# Side-chain changes in a nanobody directed at a carrier domain-containing protein

A surface that mixes exposed hydrocarbon with polar groups poses a double problem: a binder must cover the nonpolar atoms while replacing the hydrogen bonds that displaced water had supplied. The site on this target, a carrier domain-containing protein, was of that kind, with a leucine-rich helical stretch flanked by loops bearing aromatic and acidic residues. All structures and binding effects described here were inferred by computation, and none was observed experimentally.

Target sequence: MTDRPHINDAVKRLVVRESRISVDPGTIDDLEPLNGDLLRVNSLGFLGMLVRLEDELDVMLPDDIFAGRAFTTVADLVDVVVDLVKEES

Starting nanobody: QVQLVESGGGLVRTGGSLRLSCAASGSVSGFSAFKWYRQAPGLQREWIATIVSGVSPDYASSVEGRFTGSRENEETVYLYLNNLEPEDTAVYYCEVTDVRSGVSYWGQGTQVTVSS

This is the structural model for those sequences.
């Protein structure tokens, strides 16, 4: 079952992997900036991470996921993915 | 097939500013990354910026703080060149890559010349 806790965990694991840091993903704050002092998800890495997230969750993110949106924090990304999964179920 | 056209280059004095644009002649997905490069005479091509939808652009250290990238829409990006120096003289190129397919397209470049 793909629910918010599962999506949150997947996103946190992927942002730690992309940032190449030694941090327990479970300790990442939901409001942590994607590219800041702790996490280092740069712009190209962000797109690559989304493709990995599609594979891990077995979902297809629509091309218009970006329309009118800015992704600054972990929660920004989790919220969008949760909404998309709910709409498809 | 996508074709990219850069424009906005020209001759400016040291300390001047320019806005470069890169416009695609076809559909470009939101999962595409636009990159700016430049090549000065006799030097290798240098990456200077990456612009994607939804997050802030990335910059090479040589231009950070002076250049700002933005995405107008899925098919058009800008590069604002501020506080230009003679060392910024180069042909500026745009590249777009679809991250899912790996397919890339390049523009033919626009000349920027900075006089002292």
């Amino acid at each position: 079952m793909t629910d918010r806790p599962h999506i949150n965990d997947a996103v946190k694991r992927l942002v730690v992997r992309e940032s190449r840091i030694s941090v327990d993903p479970g300790t990442i704050d939901d409001l942590e900036p994607l590219n800041g002092d702790l996490l280092r998800v740069n712009s190209l890495g962000f797109l690559g991470m989304l493709v990995r997230l599609e594979d891990e969750l077995d979902v297809m993110l629509p091309d218009d996921i970006f329309a009118g949106r800015a992704f600054t924090t972990v929660a920004d990304l989790v919220d969008v993915v949760v909404d998309l999964v709910k709409e498809e179920s | 097939q996508v074709q990219l056209v850069e424009s906005g280059g020209g001759l400016v004095r040291t300390g001047g500013s320019l806005r470069l644009s890169c416009a695609a002649s076809g559909s470009v997905s939101g999962f595409s990354a636009f990159k700016w490069y430049r090549q000065a005479p006799g030097l290798q091509r240098e990456w200077i910026a990456t612009i994607v939808s939804g997050v802030s652009p990335d910059y090479a250290s040589s231009v950070e703080g002076r250049f700002t990238g933005s995405r107008e829409n899925e098919e058009t990006v800008y590069l604002y060149l501020n506080n230009l120096e003679p060392e910024d003289t180069a042909v500026y190129y745009c590249e777009v890559t679809d991250v899912r397919s790996g397919v890339s397209y390049w523009g033919q470049g626009t000349q920027v010349t900075v006089s002292s």

Residues are numbered sequentially along each chain, without an antibody numbering scheme. Each variant was built on, and compared with, the best design so far, termed the incumbent.

## p.Gly30Leu/p.Phe31Gly/p.Asp58His

In the binder's CDR1, Gly30 grazed the target, while Phe31 lay against target Leu50, Leu61, Asp63, Ile65 and Phe66. In CDR2, Asp58 touched target Asn42 and hydrogen-bonded to Ser43. Together, the changes greatly weakened predicted binding. No reliable complex emerged, and the loss could not be assigned to any one change.

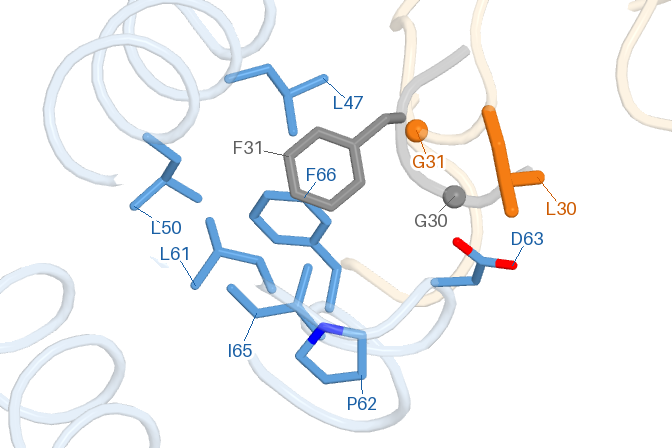
Changes p.Phe31Gly and p.Gly30Leu near target Leu50, Leu61 and Phe66, with old side chains gray, new ones orange and target residues blue. Here and below, any dashes link polar atoms that lie close in one sampled model; the text follows the consensus of the predictions, so the two can differ.

## p.Val99Phe

Val99, in the binder's CDR3, rested on target Leu47. On this prediction, phenylalanine would make binding weaker. The ring additionally reached target Leu44 and Gly48, but binder Val55 lost target Phe71, suggesting that the added bulk shifted the binder.

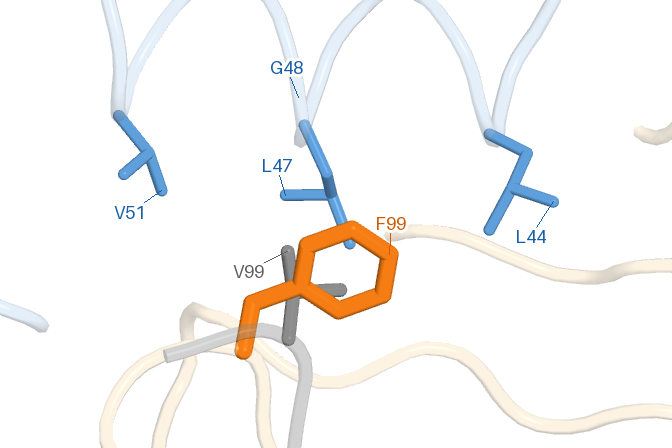
Change p.Val99Phe with target Leu44, Leu47, Gly48 and Val51.

## p.Phe31Tyr/p.Ser53Arg/p.Val55Ile

Binder Phe31 covered the target's Leu50–Phe66 patch; in CDR2, Ser53 touched target Phe66, and Val55 met Ser43, Phe46 and Phe71. With these changes, the modeled complex stayed about as stable as before. Tyr31 and Arg53 hydrogen-bonded to the backbones of target Leu61 and Phe66, respectively. Losses may have offset this: Ile55 missed target Phe71, and binder Arg100 lost its salt bridge to target Asp63.

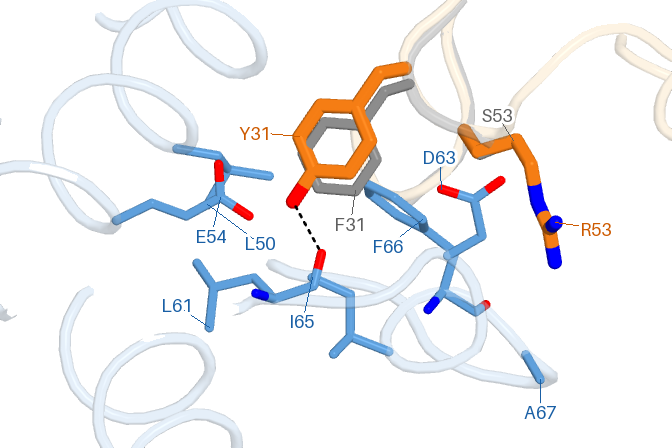
Changes p.Phe31Tyr and p.Ser53Arg with target Leu50, Leu61 and Phe66.

## p.Ser53Gly/p.Val99Trp

Binder Ser53 and Val99 contacted target Phe66 and Leu47, respectively. Modeling suggested that, upon both changes, the binder lost affinity. Trp99 added target Leu44, but Gly53 scarcely reached Phe66, and binder Phe31 and Val55 lost target Phe66 and Phe71. Reduced aromatic packing may have outweighed the gain.

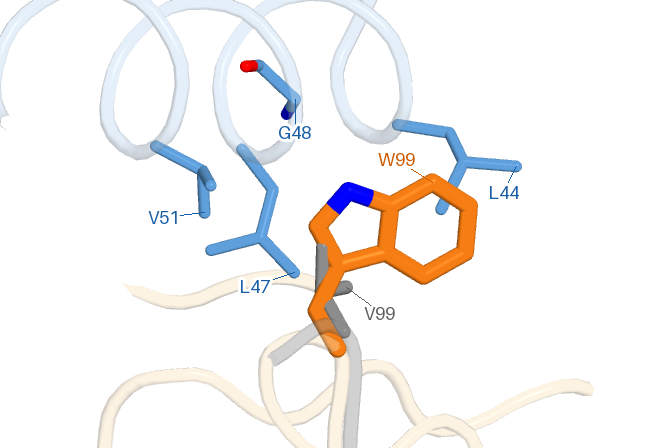
Change p.Val99Trp with target Leu44, Leu47 and Val51.

## p.Ser32Ala/p.Thr50Asn

Binder Ser32 (CDR1) skimmed target Leu47, and Thr50 (CDR2) skimmed Ser43 and Leu44. Relative to the incumbent, the pair weakened the predicted association. Asn50 met target Leu44, perhaps a poor neighbor for an amide, and binder Val55 again lost target Phe71.

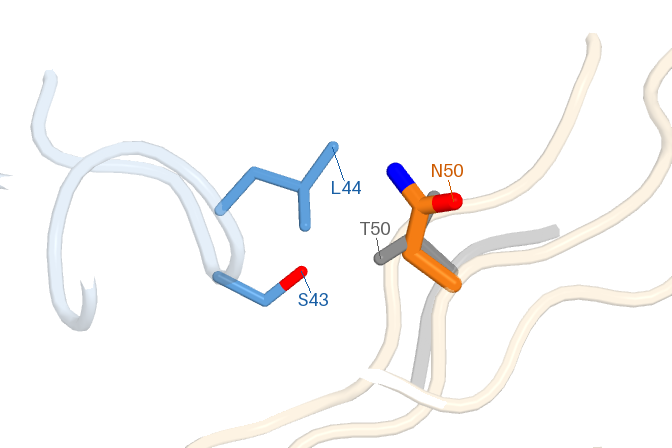
Change p.Thr50Asn with target Ser43 and Leu44.

## p.Asp58Glu

Binder Asp58 hydrogen-bonded to both the side chain and backbone of target Ser43. For the glutamate variant, computed affinity fell. Glu58 touched target Asn42 and Ser43 without those bonds, probably because the extra methylene misplaced the carboxylate.

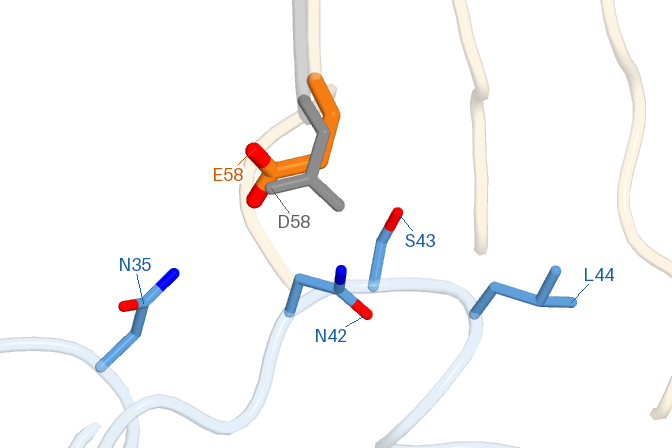
Change p.Asp58Glu with target Asn42 and Ser43.

## p.Phe31Ser

The ring of binder Phe31 lay among target Leu50, Leu61, Ile65 and Phe66. Serine here greatly weakened predicted binding. The binder could not be placed reliably, presumably because a small polar side chain could not fill this hydrophobic patch.

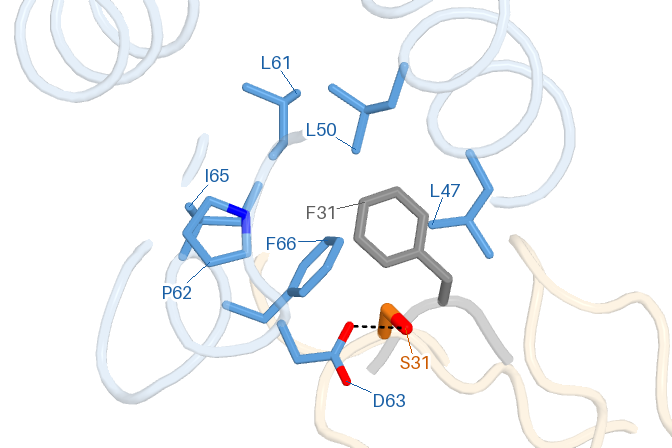
Change p.Phe31Ser with target Leu50, Leu61, Ile65 and Phe66.

## p.Val52Leu/p.Val55Asn

In CDR2, binder Val52 contacted target Ser43 and Leu47, while Val55 contacted Ser43, Phe46 and Phe71. On this prediction, the pair would make binding far weaker. The binding geometry became uncertain; crowding by leucine or an amide beside aromatic rings could have been responsible.

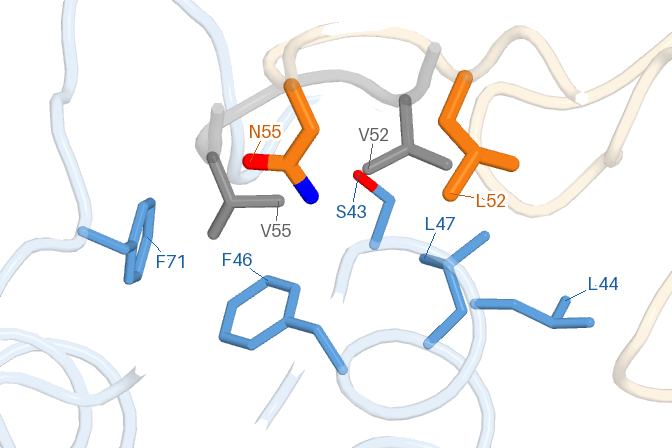
Changes p.Val55Asn and p.Val52Leu with target Phe46, Leu47 and Phe71.

## p.Ala33Val/p.Val55Ile

Binder Ala33 (CDR1) lay at the fringe of target Leu44 and Leu47, and Val55 adjoined target Phe46 and Phe71. Owing to these changes, the modeled complex weakened greatly. No dependable arrangement was found, so contacts offered no explanation, although Ile55 had been tolerated in another combination.

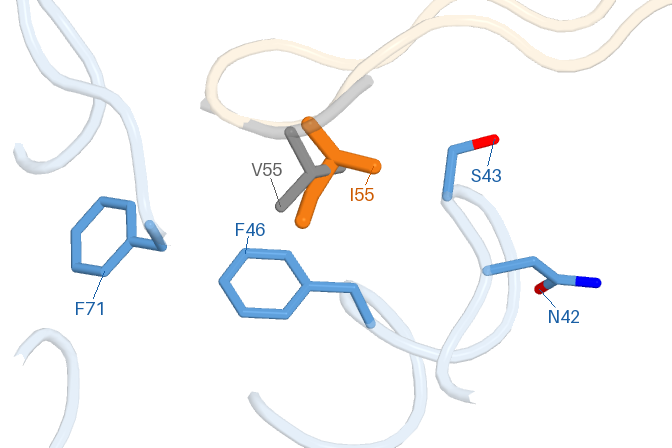
Change p.Val55Ile with target Ser43, Phe46 and Phe71.

## p.Phe31Pro

Binder Phe31 spanned the target surface from Leu50 to Phe66. Modeling suggested that, with proline there, the binder lost much of its affinity. No credible complex resulted. Although nonpolar, proline probably lacked the necessary reach and may have distorted CDR1.

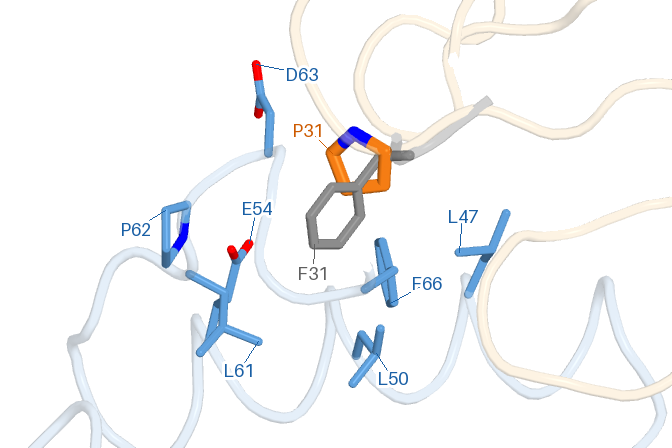
Change p.Phe31Pro with target Leu50, Leu61 and Phe66.

## p.Ser53Asn/p.Gly54Ala

Binder Ser53 touched target Phe66, and Gly54 shared a main-chain hydrogen bond with target Phe71. Relative to the incumbent, the pair strengthened the predicted association and was carried forward. Asn53 kept Phe66, while Ala54 preserved the bond and nestled against both phenylalanines. Its methyl group plausibly filled a gap, although neither change was tested alone. Elsewhere, a bond from the binder's Gly30 backbone to target Asp63 appeared as the Arg100 salt bridge to that residue disappeared.

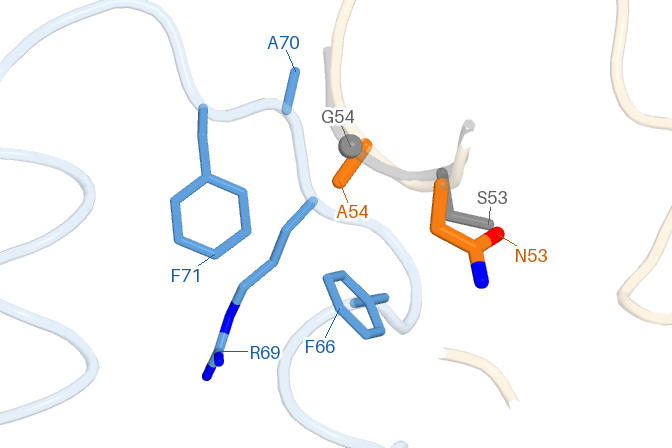
Changes p.Gly54Ala and p.Ser53Asn with target Phe66 and Phe71.

## p.Val55Tyr

Binder Val55 contacted target Ser43, Phe46 and Phe71. For the tyrosine variant, computed affinity rose sharply, and it became the incumbent. Tyr55 kept those partners, extended to target Leu34, Val41 and Asn42, and hydrogen-bonded to the Val41 backbone. The ring apparently filled space that valine had left empty, while bringing its hydroxyl to a polar partner.

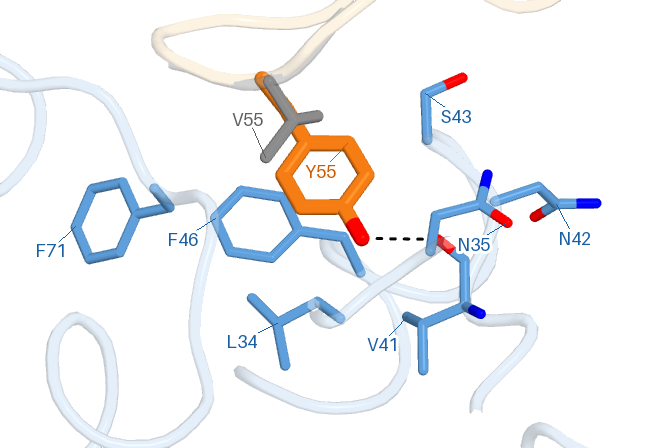
Change p.Val55Tyr with target Leu34, Val41, Phe46 and Phe71.

## p.Ala33Val/p.Ser56Pro/p.Val99Phe

Binder Ala33 grazed target Leu44 and Leu47, Ser56 (CDR2) grazed Ser43, and Val99 rested on Leu47. The combination strengthened predicted binding and was retained. Val33 engaged target Leu44, the Pro56 backbone hydrogen-bonded to Ser43, and Phe99 covered Leu44, Leu47, Gly48 and Val51. Val33 and Phe99 had each appeared in unfavorable variants, so their value may have depended on the remodeled CDR2 or on each other.

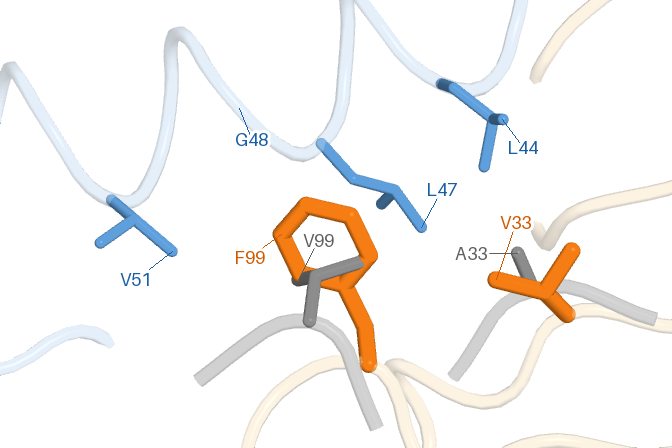
Changes p.Val99Phe and p.Ala33Val with target Leu44, Leu47, Gly48 and Val51.

## p.Pro57Met/p.Arg100Lys

Binder Pro57 (CDR2) skimmed target Ser43, while Arg100 (CDR3) formed a salt bridge with target Glu54 and a hydrogen bond to the Leu61 backbone. On this prediction, the pair would make binding far weaker. Met57 stayed peripheral, and Lys100 kept only the salt bridge. Lysine perhaps could not span both partners as a guanidinium group could, though removing proline may also have loosened CDR2.

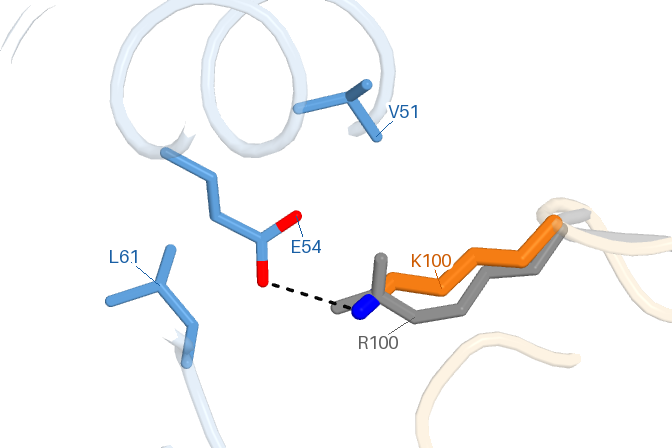
Change p.Arg100Lys with target Glu54 and Leu61.

## p.Ser29Lys/p.Val33Leu/p.Val52Ser

Binder Ser29 (CDR1) grazed target Asp63, Val33 contacted Leu44, and Val52 contacted Ser43 and Leu47. Owing to these changes, the modeled complex weakened greatly. Lys29 formed no salt bridge, Leu33 added target Leu47, and Ser52 largely withdrew. Binder Ala54 lost its packing and hydrogen bond with target Phe71, suggesting that CDR2 had shifted.

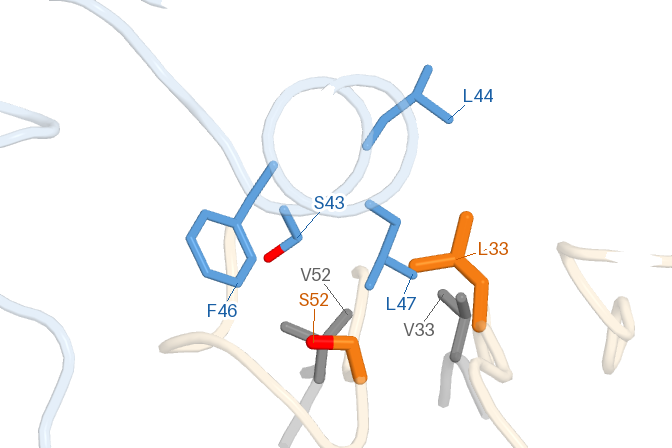
Changes p.Val33Leu and p.Val52Ser with target Ser43, Leu44 and Leu47.

## p.Asn53Ile

Binder Asn53 lay against target Phe66. Modeling suggested that, with isoleucine, the binder lost affinity. Ile53 touched the same ring, so the contacts did not account for the decline.

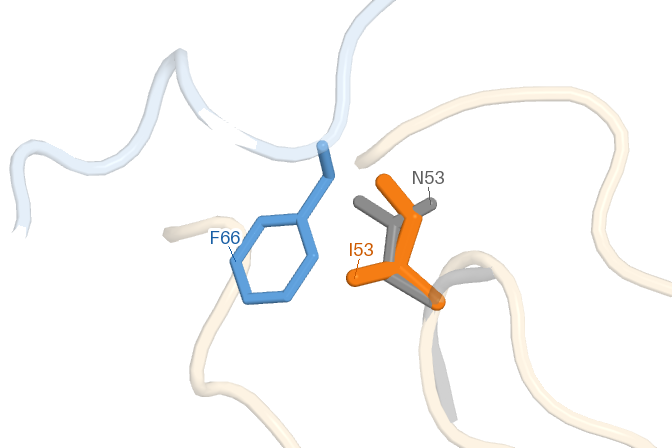
Change p.Asn53Ile with target Phe66.

## p.Phe31His

Binder Phe31 now contacted target Leu50, Asp63 and Phe66. Relative to the incumbent, histidine greatly weakened the predicted association. His31 hydrogen-bonded to Asp63 but lost Leu50, and binder Arg100 lost its bond to target Leu61. The smaller, more polar ring seemingly could not replace the hydrophobic packing.

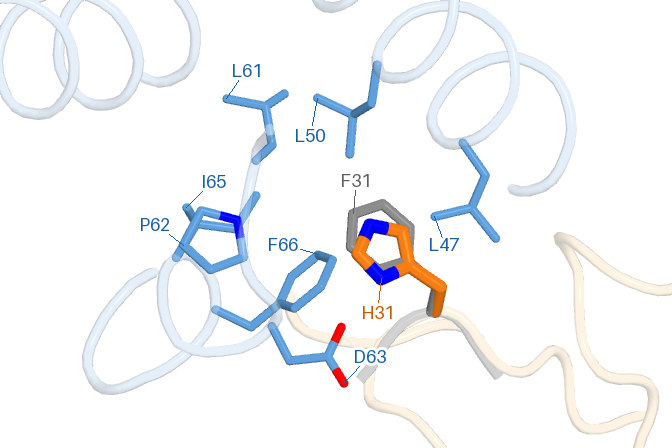
Change p.Phe31His with target Leu50, Asp63 and Phe66.

## p.Pro56Leu/p.Asp58Ala

Binder Pro56, through its backbone, and Asp58 both hydrogen-bonded to target Ser43. For this variant, computed affinity fell steeply. Leu56 kept the backbone bond and reached target Asn35, whereas Ala58 made only glancing contact. Loss of the aspartate's bonds was a likely contributor, as with Glu58.

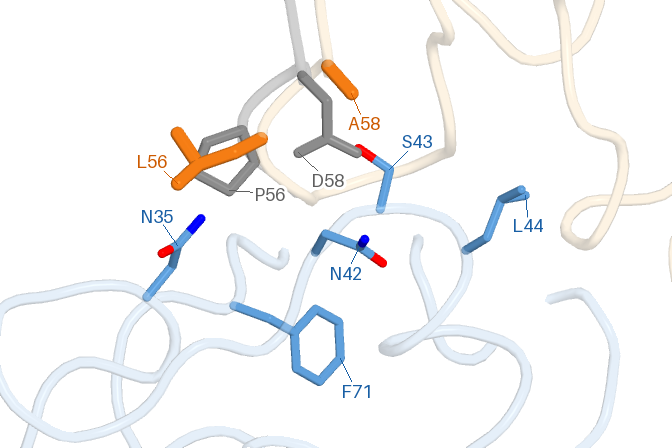
Changes p.Asp58Ala and p.Pro56Leu with target Asn35, Asn42 and Ser43.

## p.Pro56Tyr

Binder Pro56 engaged target Ser43 through its backbone. Tyrosine here weakened predicted binding. Tyr56 retained that bond and added target Asn35 and Thr72, so the cost may have lain in losing proline's rigidity.

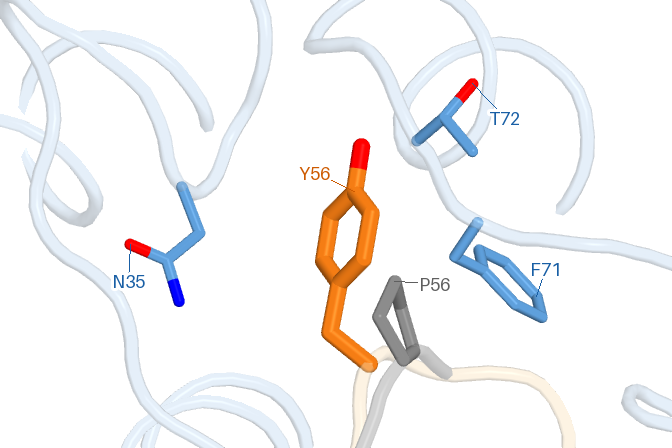
Change p.Pro56Tyr with target Asn35 and Thr72.

## The final design and the preferences of the site

The best design carried p.Ala33Val/p.Ser53Asn/p.Gly54Ala/p.Val55Tyr/p.Ser56Pro/p.Val99Phe. It was predicted to bind far better than the starting nanobody, with a confidently modeled interface.

Final sequence: QVQLVESGGGLVRTGGSLRLSCAASGSVSGFSVFKWYRQAPGLQREWIATIVNAYPPDYASSVEGRFTGSRENEETVYLYLNNLEPEDTAVYYCEVTDFRSGVSYWGQGTQVTVSS

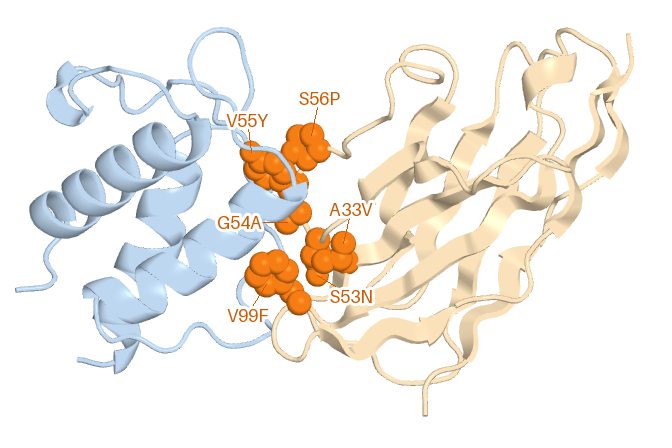
The whole final complex, with the target pale blue, the binder pale orange and side chains differing from the start as orange spheres.

The predictions favored large aromatic side chains at two binder positions: phenylalanine at 31, against target Leu50 and Phe66 (tyrosine was tolerated in one combination), and tyrosine at 55, among target Leu34, Val41, Phe46 and Phe71. Binder Val33, Val52 and Phe99 covered the helix bearing target Leu44 and Leu47, although Phe99 was favored only in combination. Asn53 and the small Ala54 suited target Phe66, with Ala54 also bonding to the Phe71 backbone.

Polar contacts appeared to need exact geometry: binder Asp58 and the Pro56 backbone at target Ser43, and Arg100 between target Glu54 and the Leu61 backbone. The predictions disfavored small residues or histidine at binder position 31, a longer acid at 58, isoleucine at 53 and tyrosine at 56. Variants replacing Val52 or Arg100 also fared poorly, though always alongside other changes. Added contacts were generally not worth the loss of the Ser43 hydrogen bonds or the packing against Phe71.